Binder recognition of a DUF3870 domain

The surface covered in this DUF3870 domain-containing protein from Desulfovibrionaceae joins a patch of strands to a short helical stretch rich in alanine and aromatic residues, with polar side chains around the edges. A 68-residue minibinder lays two of its helices across it.

Target sequence: MSNTSESCILIGGYAQPPKETAANFAYSILSCQLLINKKSHCVVHCHFNTISPLTSEYLNDMIFGYCFDNPIDPLLEKIQSHMYLSITSSVVHALRNAQERFKQIEIPD

Starting binder: SNSPEEIEKALQYLVNNVNNIIEILDIAGHDDPDAIDIVERAIEFLEEHGGDKYQDAIDKLKEALAQQ

Co-folded model of the target and the binder:
Amino acid sequence: MSNTSESCILIGGYAQPPKETAANFAYSILSCQLLINKKSHCVVHCHFNTISPLTSEYLNDMIFGYCFDNPIDPLLEKIQSHMYLSITSSVVHALRNAQERFKQIEIPD
Amino acid sequence: SNSPEEIEKALQYLVNNVNNIIEILDIAGHDDPDAIDIVERAIEFLEEHGGDKYQDAIDKLKEALAQQ
């Protein structure tokens, strides 16, 4: 275990569910947390609050090492080409939300 | 969609994920109107379709909205 609090920040992201009140609203609720290295801006760990832990572990493997200074679309395309679940679009939205939050953060020295 | 079976599955999903729904408030901020809307819509769905059966989940969500 490294000294995570000295080298990393923790940010979150979530998917905005559709405005309908039908049952699909419930399944569109998804959030994630990303542990990001302060200097490299690269993801060290991530977790998604998916029903199956396998899904979150698979996402962590795919996202590990992605650097937010780079365009995000290649990562999103990688996820979409390897994950064939009903929540895939929510994962994409949660990651875009996390990217927007990262852009707004003034990372301390 | 709108079948009773689909609605019951959605109710169970919300109940099983109350803490994850509350976490959205922590991520976005407890005064973020989009996050509040998500939690309020979950409460409304549970009240409309689940009634007293899901009161514990409803209470947790309402308590989370009341915190600042």

All structures here are predictions, and each change in binding is a computer model's assessment of them rather than a measurement. Every candidate is built from and compared with the working design, the best so far.

1. A35E makes the modelled interaction weaker. The binder's Ala35, in helix 2, only grazes target Tyr14, and with glutamate there the complex cannot be placed reliably. A longer, charged side chain may fit poorly so close to the ring. The alanine stays.

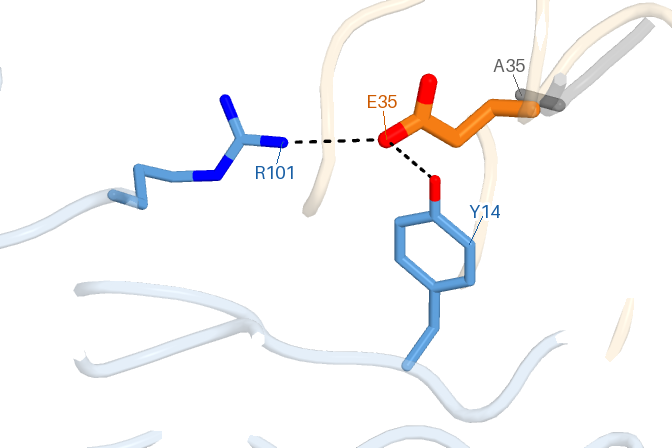
A35E beside target Tyr14 and Arg101, with the old side chain in gray, the new one in orange and target residues in blue. In every panel, a dashed line is a polar contact in that particular model; some don't hold up in repeat predictions, and the text doesn't count them.

2. With D32Q, the modelled interaction gets stronger. The binder's loop residue Asp32 brushes target Tyr14 and Arg101, whereas glutamine makes no lasting contact. Elsewhere, binder Glu23 gains a hydrogen bond to target Asn49 and binder Ile27 meets target Tyr14, while binder Arg41 loses its bonds to the backbone of target Lys19 and Glu20. The benefit therefore seems indirect. D32Q enters the working design.

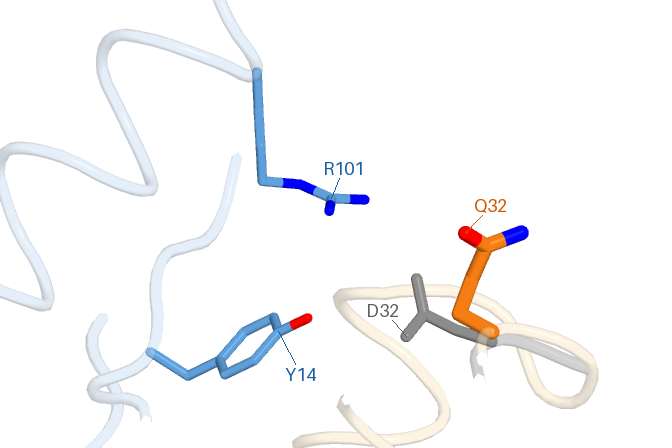
D32Q, shown with target Tyr14 and Arg101.

3. H49K leaves the modelled interaction essentially unchanged. The binder's His49, in helix 2, just reaches target Ala22, and lysine finds no stable partner. Binder Ile27 also loses touch with target Tyr14, at no evident cost. Position 49 appears peripheral, and histidine is retained.

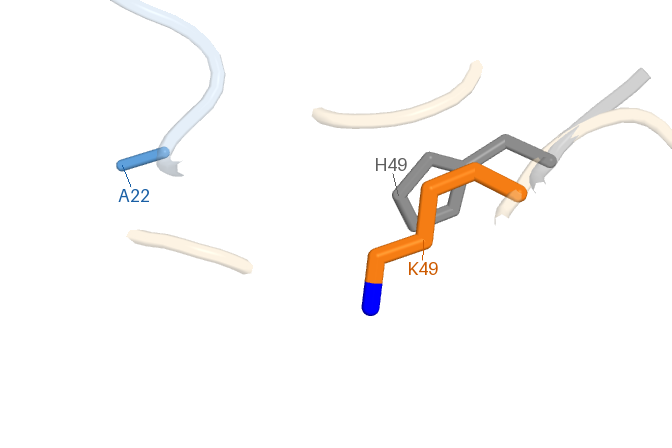
H49K, shown with target Ala22.

4. I27A gives a weaker modelled interaction. In helix 1, the binder's Ile27 rests against target Gly12 and Tyr14 and makes a backbone hydrogen bond to target Arg101. The alanine variant has no dependable pose. Glycine leaves a strand surface open for a bulky partner, and a methyl group probably cannot cover it. Isoleucine is kept.

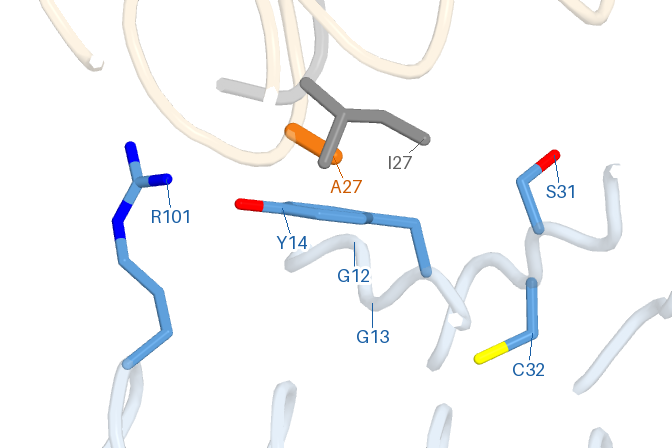
I27A among target Gly12, Gly13, Tyr14, Ser31, Cys32 and Arg101.

5. After D34E, the modelled interaction is weaker. Both aspartate and glutamate at this helix 2 position of the binder skim target Tyr14 and Gln16, and the charge is the same. The contacts do not explain the loss, and the edit is dropped.

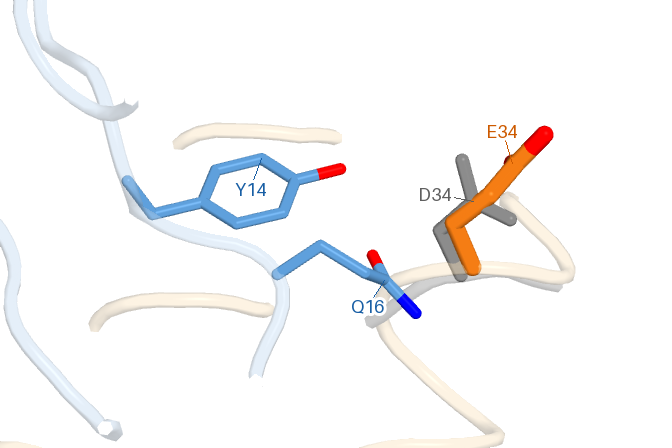
D34E next to target Tyr14 and Gln16.

6. A10S, Y13F and L14M together weaken the modelled interaction. All lie in binder helix 1. Ser10 exchanges alanine's nonpolar contact with target Ala23 for a hydrogen bond to its backbone, and Met14 reaches target Phe25 as well as Ala26. Binder Phe13 keeps tyrosine's contacts with target Ala26, Tyr27 and Ile51, but lacks the hydroxyl to bond with the backbone of target Ile29. Binder Glu23 also loses its bond to target Asn49. These losses may outweigh the gains, though no single edit can be blamed. None is adopted.

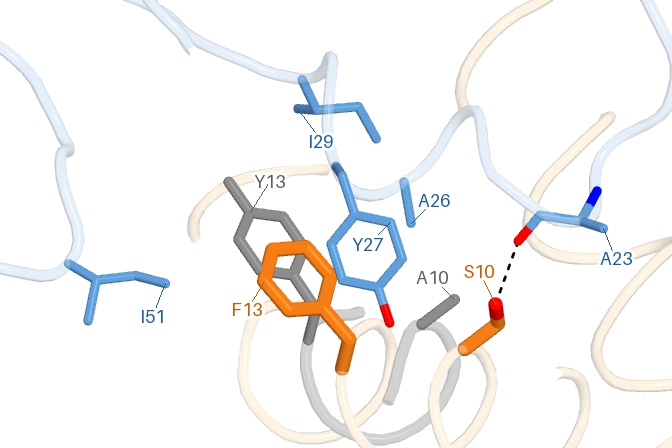
Y13F and A10S with target Ala23, Ala26, Tyr27, Ile29 and Ile51.

7. With N2E, N20V and R41E, the modelled interaction gets much stronger. In the binder's N-terminal loop, Asn2 engages only target Ala23; Glu2 lies against target Thr21 and Ala22 and hydrogen-bonds to the backbone of Ala22 and Ala23. Binder Val20, in helix 1, keeps the contact with target Asn49. In helix 2, Glu41 gives up arginine's bond to the backbone of target Pro18, stays against Phe25 and adds Lys19, whose charge should suit an acid.

Binder Ala10, Leu14 and Glu23 also gain contacts with target Ala22, Phe25 and Ser31, respectively, while binder Ile38 leaves target Ile29 and binder Phe45 leaves target Ala23. The credit belongs to the set, and all three edits carry forward.

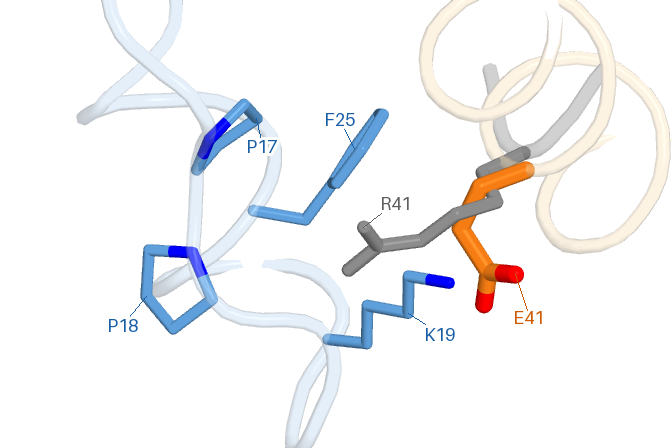
R41E with target Pro17, Pro18, Lys19 and Phe25.

8. E2I, E23H and D37N leave the modelled interaction much weaker. Each removes a binder acid that has polar partners. Glu2 bonds to the target backbone, Glu23 in helix 1 to target Ser31, Gln33 and Asn49, and Asp37 in helix 2 to target Gln16, with a salt bridge to Lys19. Isoleucine has no hydrogen-bonding side chain and asparagine no charge, but without a trustworthy pose the damage cannot be apportioned. The acids remain.

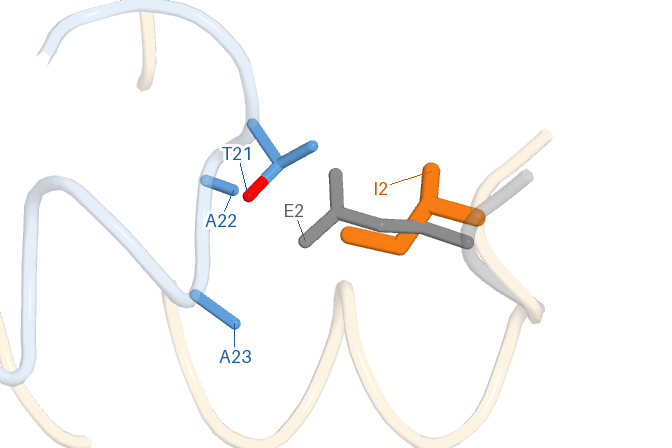
E2I, laid onto the earlier design's pose, with target Thr21, Ala22 and Ala23.

9. Combining E23R, A28R and D34K also makes the modelled interaction much weaker. The edits replace the binder's hydrogen-bonding Glu23, along with Ala28 and Asp34, which both touch target Tyr14, the aspartate also through a hydrogen bond. No convincing pose emerges. Long cationic side chains could crowd this region or repel target Arg101. The set is discarded.

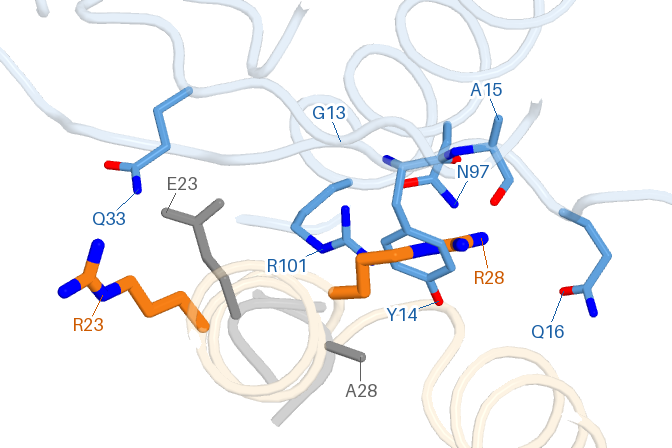
E23R and A28R, laid onto the earlier design's pose, with target Gly13, Tyr14, Ala15, Gln16, Gln33, Asn97 and Arg101.

10. Under E2S, Q32E and E41R, the modelled interaction weakens sharply. Binder Ser2 only brushes target Ala22 and Ala23, without glutamate's hydrogen bonds, and binder Glu32 grazes target Tyr14 just as glutamine does. Binder Arg41 bonds to the backbone of target Pro17 and Pro18 but leaves Lys19. Binder Ile27 gains target Arg101, while binder Ala10, Leu14 and Asp34 each lose a contact or bond. A looser hold on the target's short helix is a plausible cause. The working design stands.

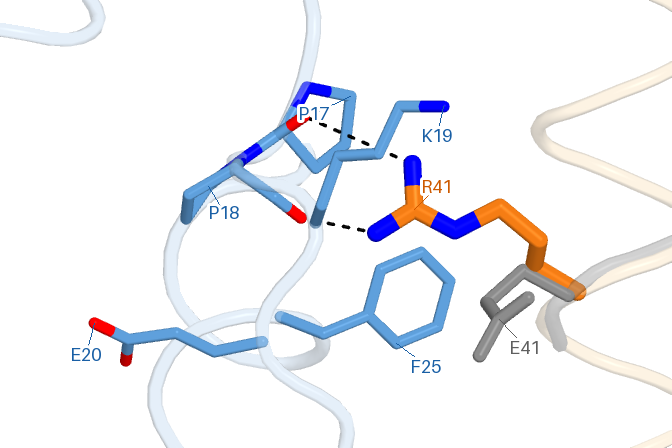
E41R with target Pro17, Pro18, Lys19, Glu20 and Phe25.

11. Y13W, V20S and I38L produce a much weaker modelled interaction. Binder Tyr13 sits against target Ala26, Tyr27 and Ile51, binder Val20 against target Asn49, and binder Ile38 against target Tyr14, Gln16 and Pro17. The variant's placement is uncertain. A larger ring, a small polar group or a shifted branch could each spoil the fit, and all are rejected.

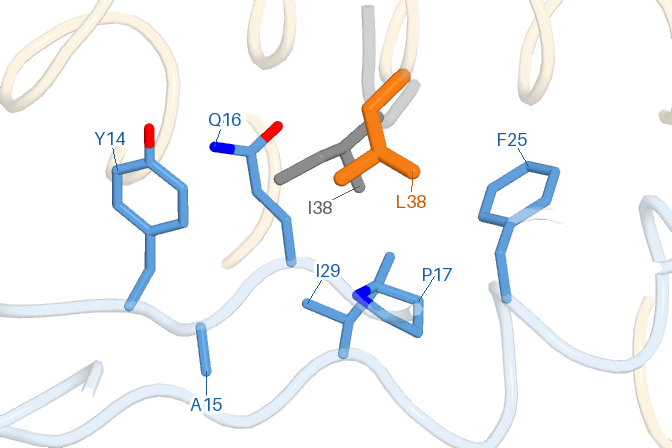
I38L with target Tyr14, Ala15, Gln16, Pro17, Phe25 and Ile29.

12. E2N alone makes the modelled interaction much weaker. The binder loses the glutamate that bonds to the backbone of target Ala22 and Ala23, and no reliable pose remains. Those residues begin a helix, where exposed backbone NH groups typically welcome a carboxylate; asparagine is shorter and neutral. Since earlier designs hold a pose with Asn2, this dependence apparently reflects the accompanying N20V and R41E. Glu2 stays.

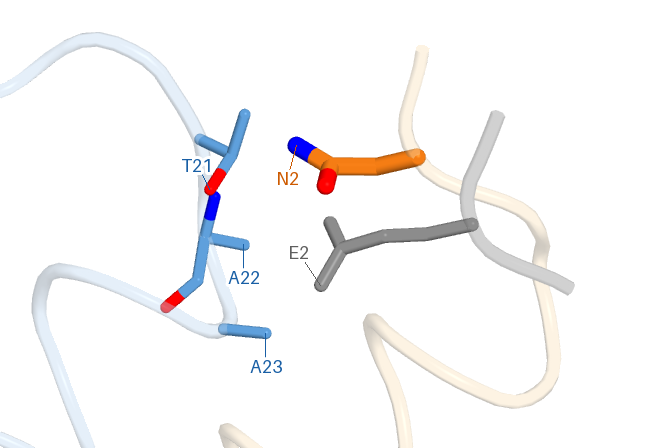
E2N beside target Thr21, Ala22 and Ala23.

13. K9A leaves the modelled interaction about the same. Lysine and alanine at this binder helix 1 position both make only glancing contact with target Tyr27, and binder Ala35 loses its contact with target Tyr14. The lysine's length and charge seem to contribute little, but the edit is not taken up.

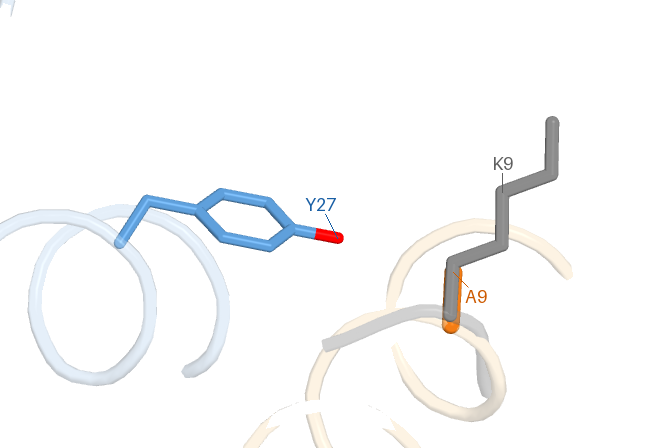
K9A beside target Tyr27.

14. The modelled interaction gets much weaker with E2P. Proline cannot reproduce the bonds from binder Glu2 to target Ala22 and Ala23, and it restricts the loop's backbone. Either effect might matter, as the variant yields no credible pose to inspect. Glutamate is retained.

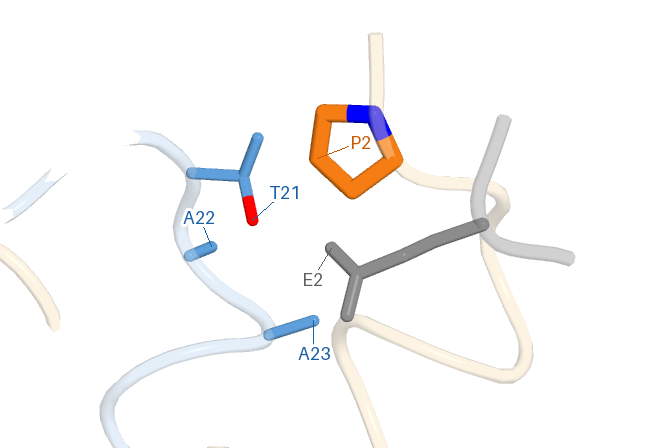
E2P beside target Thr21, Ala22 and Ala23.

15. E5A, A28G and Q32D make the modelled interaction stronger. Binder position 5, in helix 1, has no persistent target contact before or after. Binder Gly28 gives up alanine's packing against target Tyr14, only skimming it and Arg101, while binder Asp32 now hydrogen-bonds to Tyr14 and forms a salt bridge with Arg101. Binder Ile27 gains packing with target Arg101 and binder Ala35 a backbone bond to target Tyr14; binder Tyr13 leaves target Ile51, and binder Asp34 loses its bond to target Tyr14.

Aspartate does worse than glutamine in candidate 2, so its setting seems decisive. Removing the methyl at binder position 28 may let it approach the arginine, though this is not tested alone. All three edits join the working design.

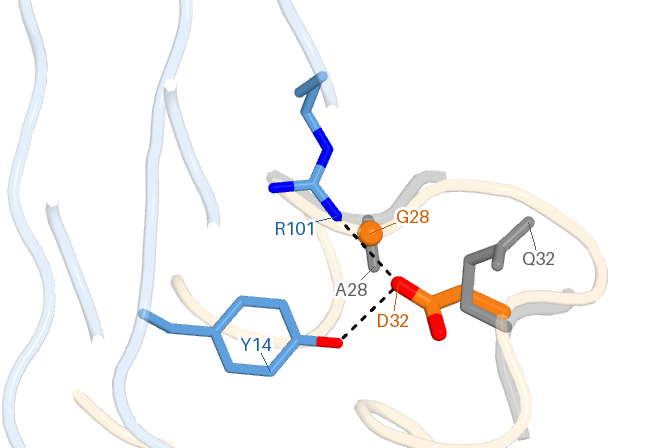
Q32D and A28G with target Tyr14 and Arg101.

16. E2R results in a much weaker modelled interaction. Binder Arg2 merely brushes target Glu20 and Thr21, and the bonds to the backbone of Ala22 and Ala23 disappear. Binder Val20 gains target Ile29 and Leu30, but binder Phe45 loses target Thr21 and Phe25. A cation is probably a poor match for the start of a helix. The edit is set aside.

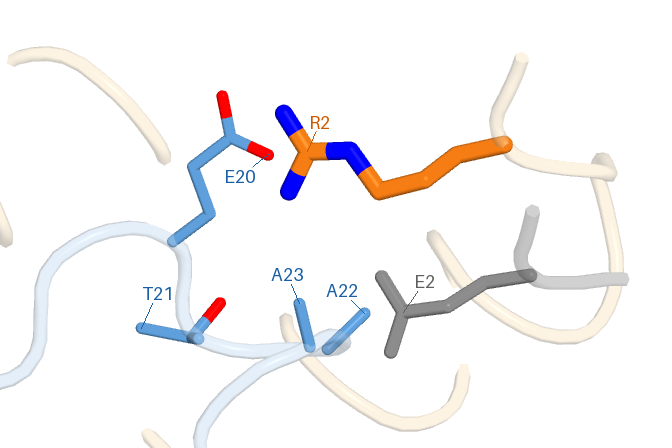
E2R with target Glu20, Thr21, Ala22 and Ala23.

17. With E23D, G28A and A42D, the modelled interaction becomes much weaker, and the pose is left in doubt. Binder Asp23 may be too short to reach target Ser31, Gln33 and Asn49, and binder Ala28 restores a methyl near target Tyr14. In binder helix 2, Asp42 puts a charge where alanine meets target Phe25. Their effects cannot be separated, and none is kept.

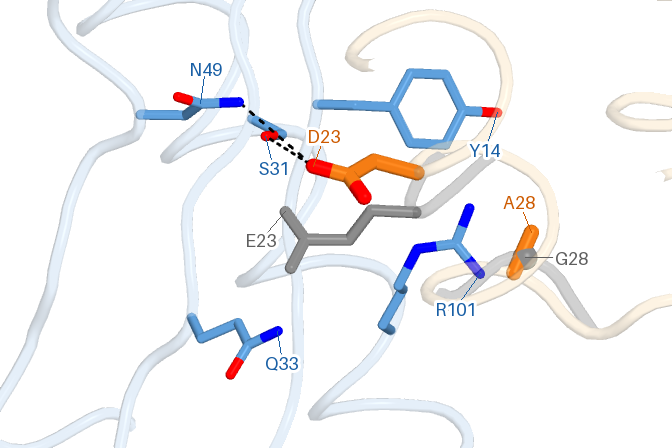
E23D and G28A with target Tyr14, Ser31, Gln33, Asn49 and Arg101.

The best design overall is candidate 15, which differs from the start by N2E, E5A, N20V, A28G and R41E. Its modelled interaction is much stronger than the starting one, and its interface is predicted with confidence.

Final binder: SESPAEIEKALQYLVNNVNVIIEILDIGGHDDPDAIDIVEEAIEFLEEHGGDKYQDAIDKLKEALAQQ

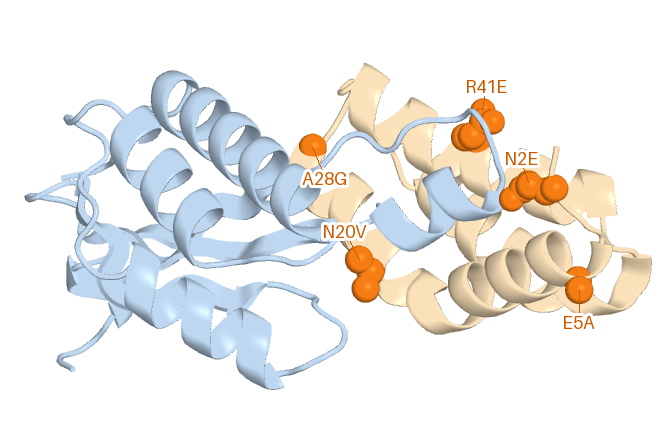
The whole final complex, with the target in pale blue, the binder in pale orange and side chains that differ from the start as orange spheres.

The predictions favor a largely nonpolar face bordered by well-placed acids. Binder Ile27 supplies bulk over the target's strand glycines, and binder Ile24, Ala35 and Ile38 surround target Tyr14. Binder Ala10, Tyr13, Leu14, Ala42 and Phe45 cover the short helix bearing target Phe25, while binder Val20 meets target Asn49.

The clearest predicted preference is for glutamate at binder position 2, facing the backbone of target Ala22 and Ala23. With less direct evidence, the predictions also favor binder Glu23 against target Ser31, Gln33 and Asn49, binder Asp37 and Glu41 near target Lys19, and binder Asp32, accompanied by Gly28, at target Arg101. They argue against replacing binder Glu2, shrinking Ile27, lengthening Asp34 or putting glutamate at position 35, and more tentatively against cations near target Arg101 or a charge at binder position 42. Binder positions 9 and 49 appear to tolerate change.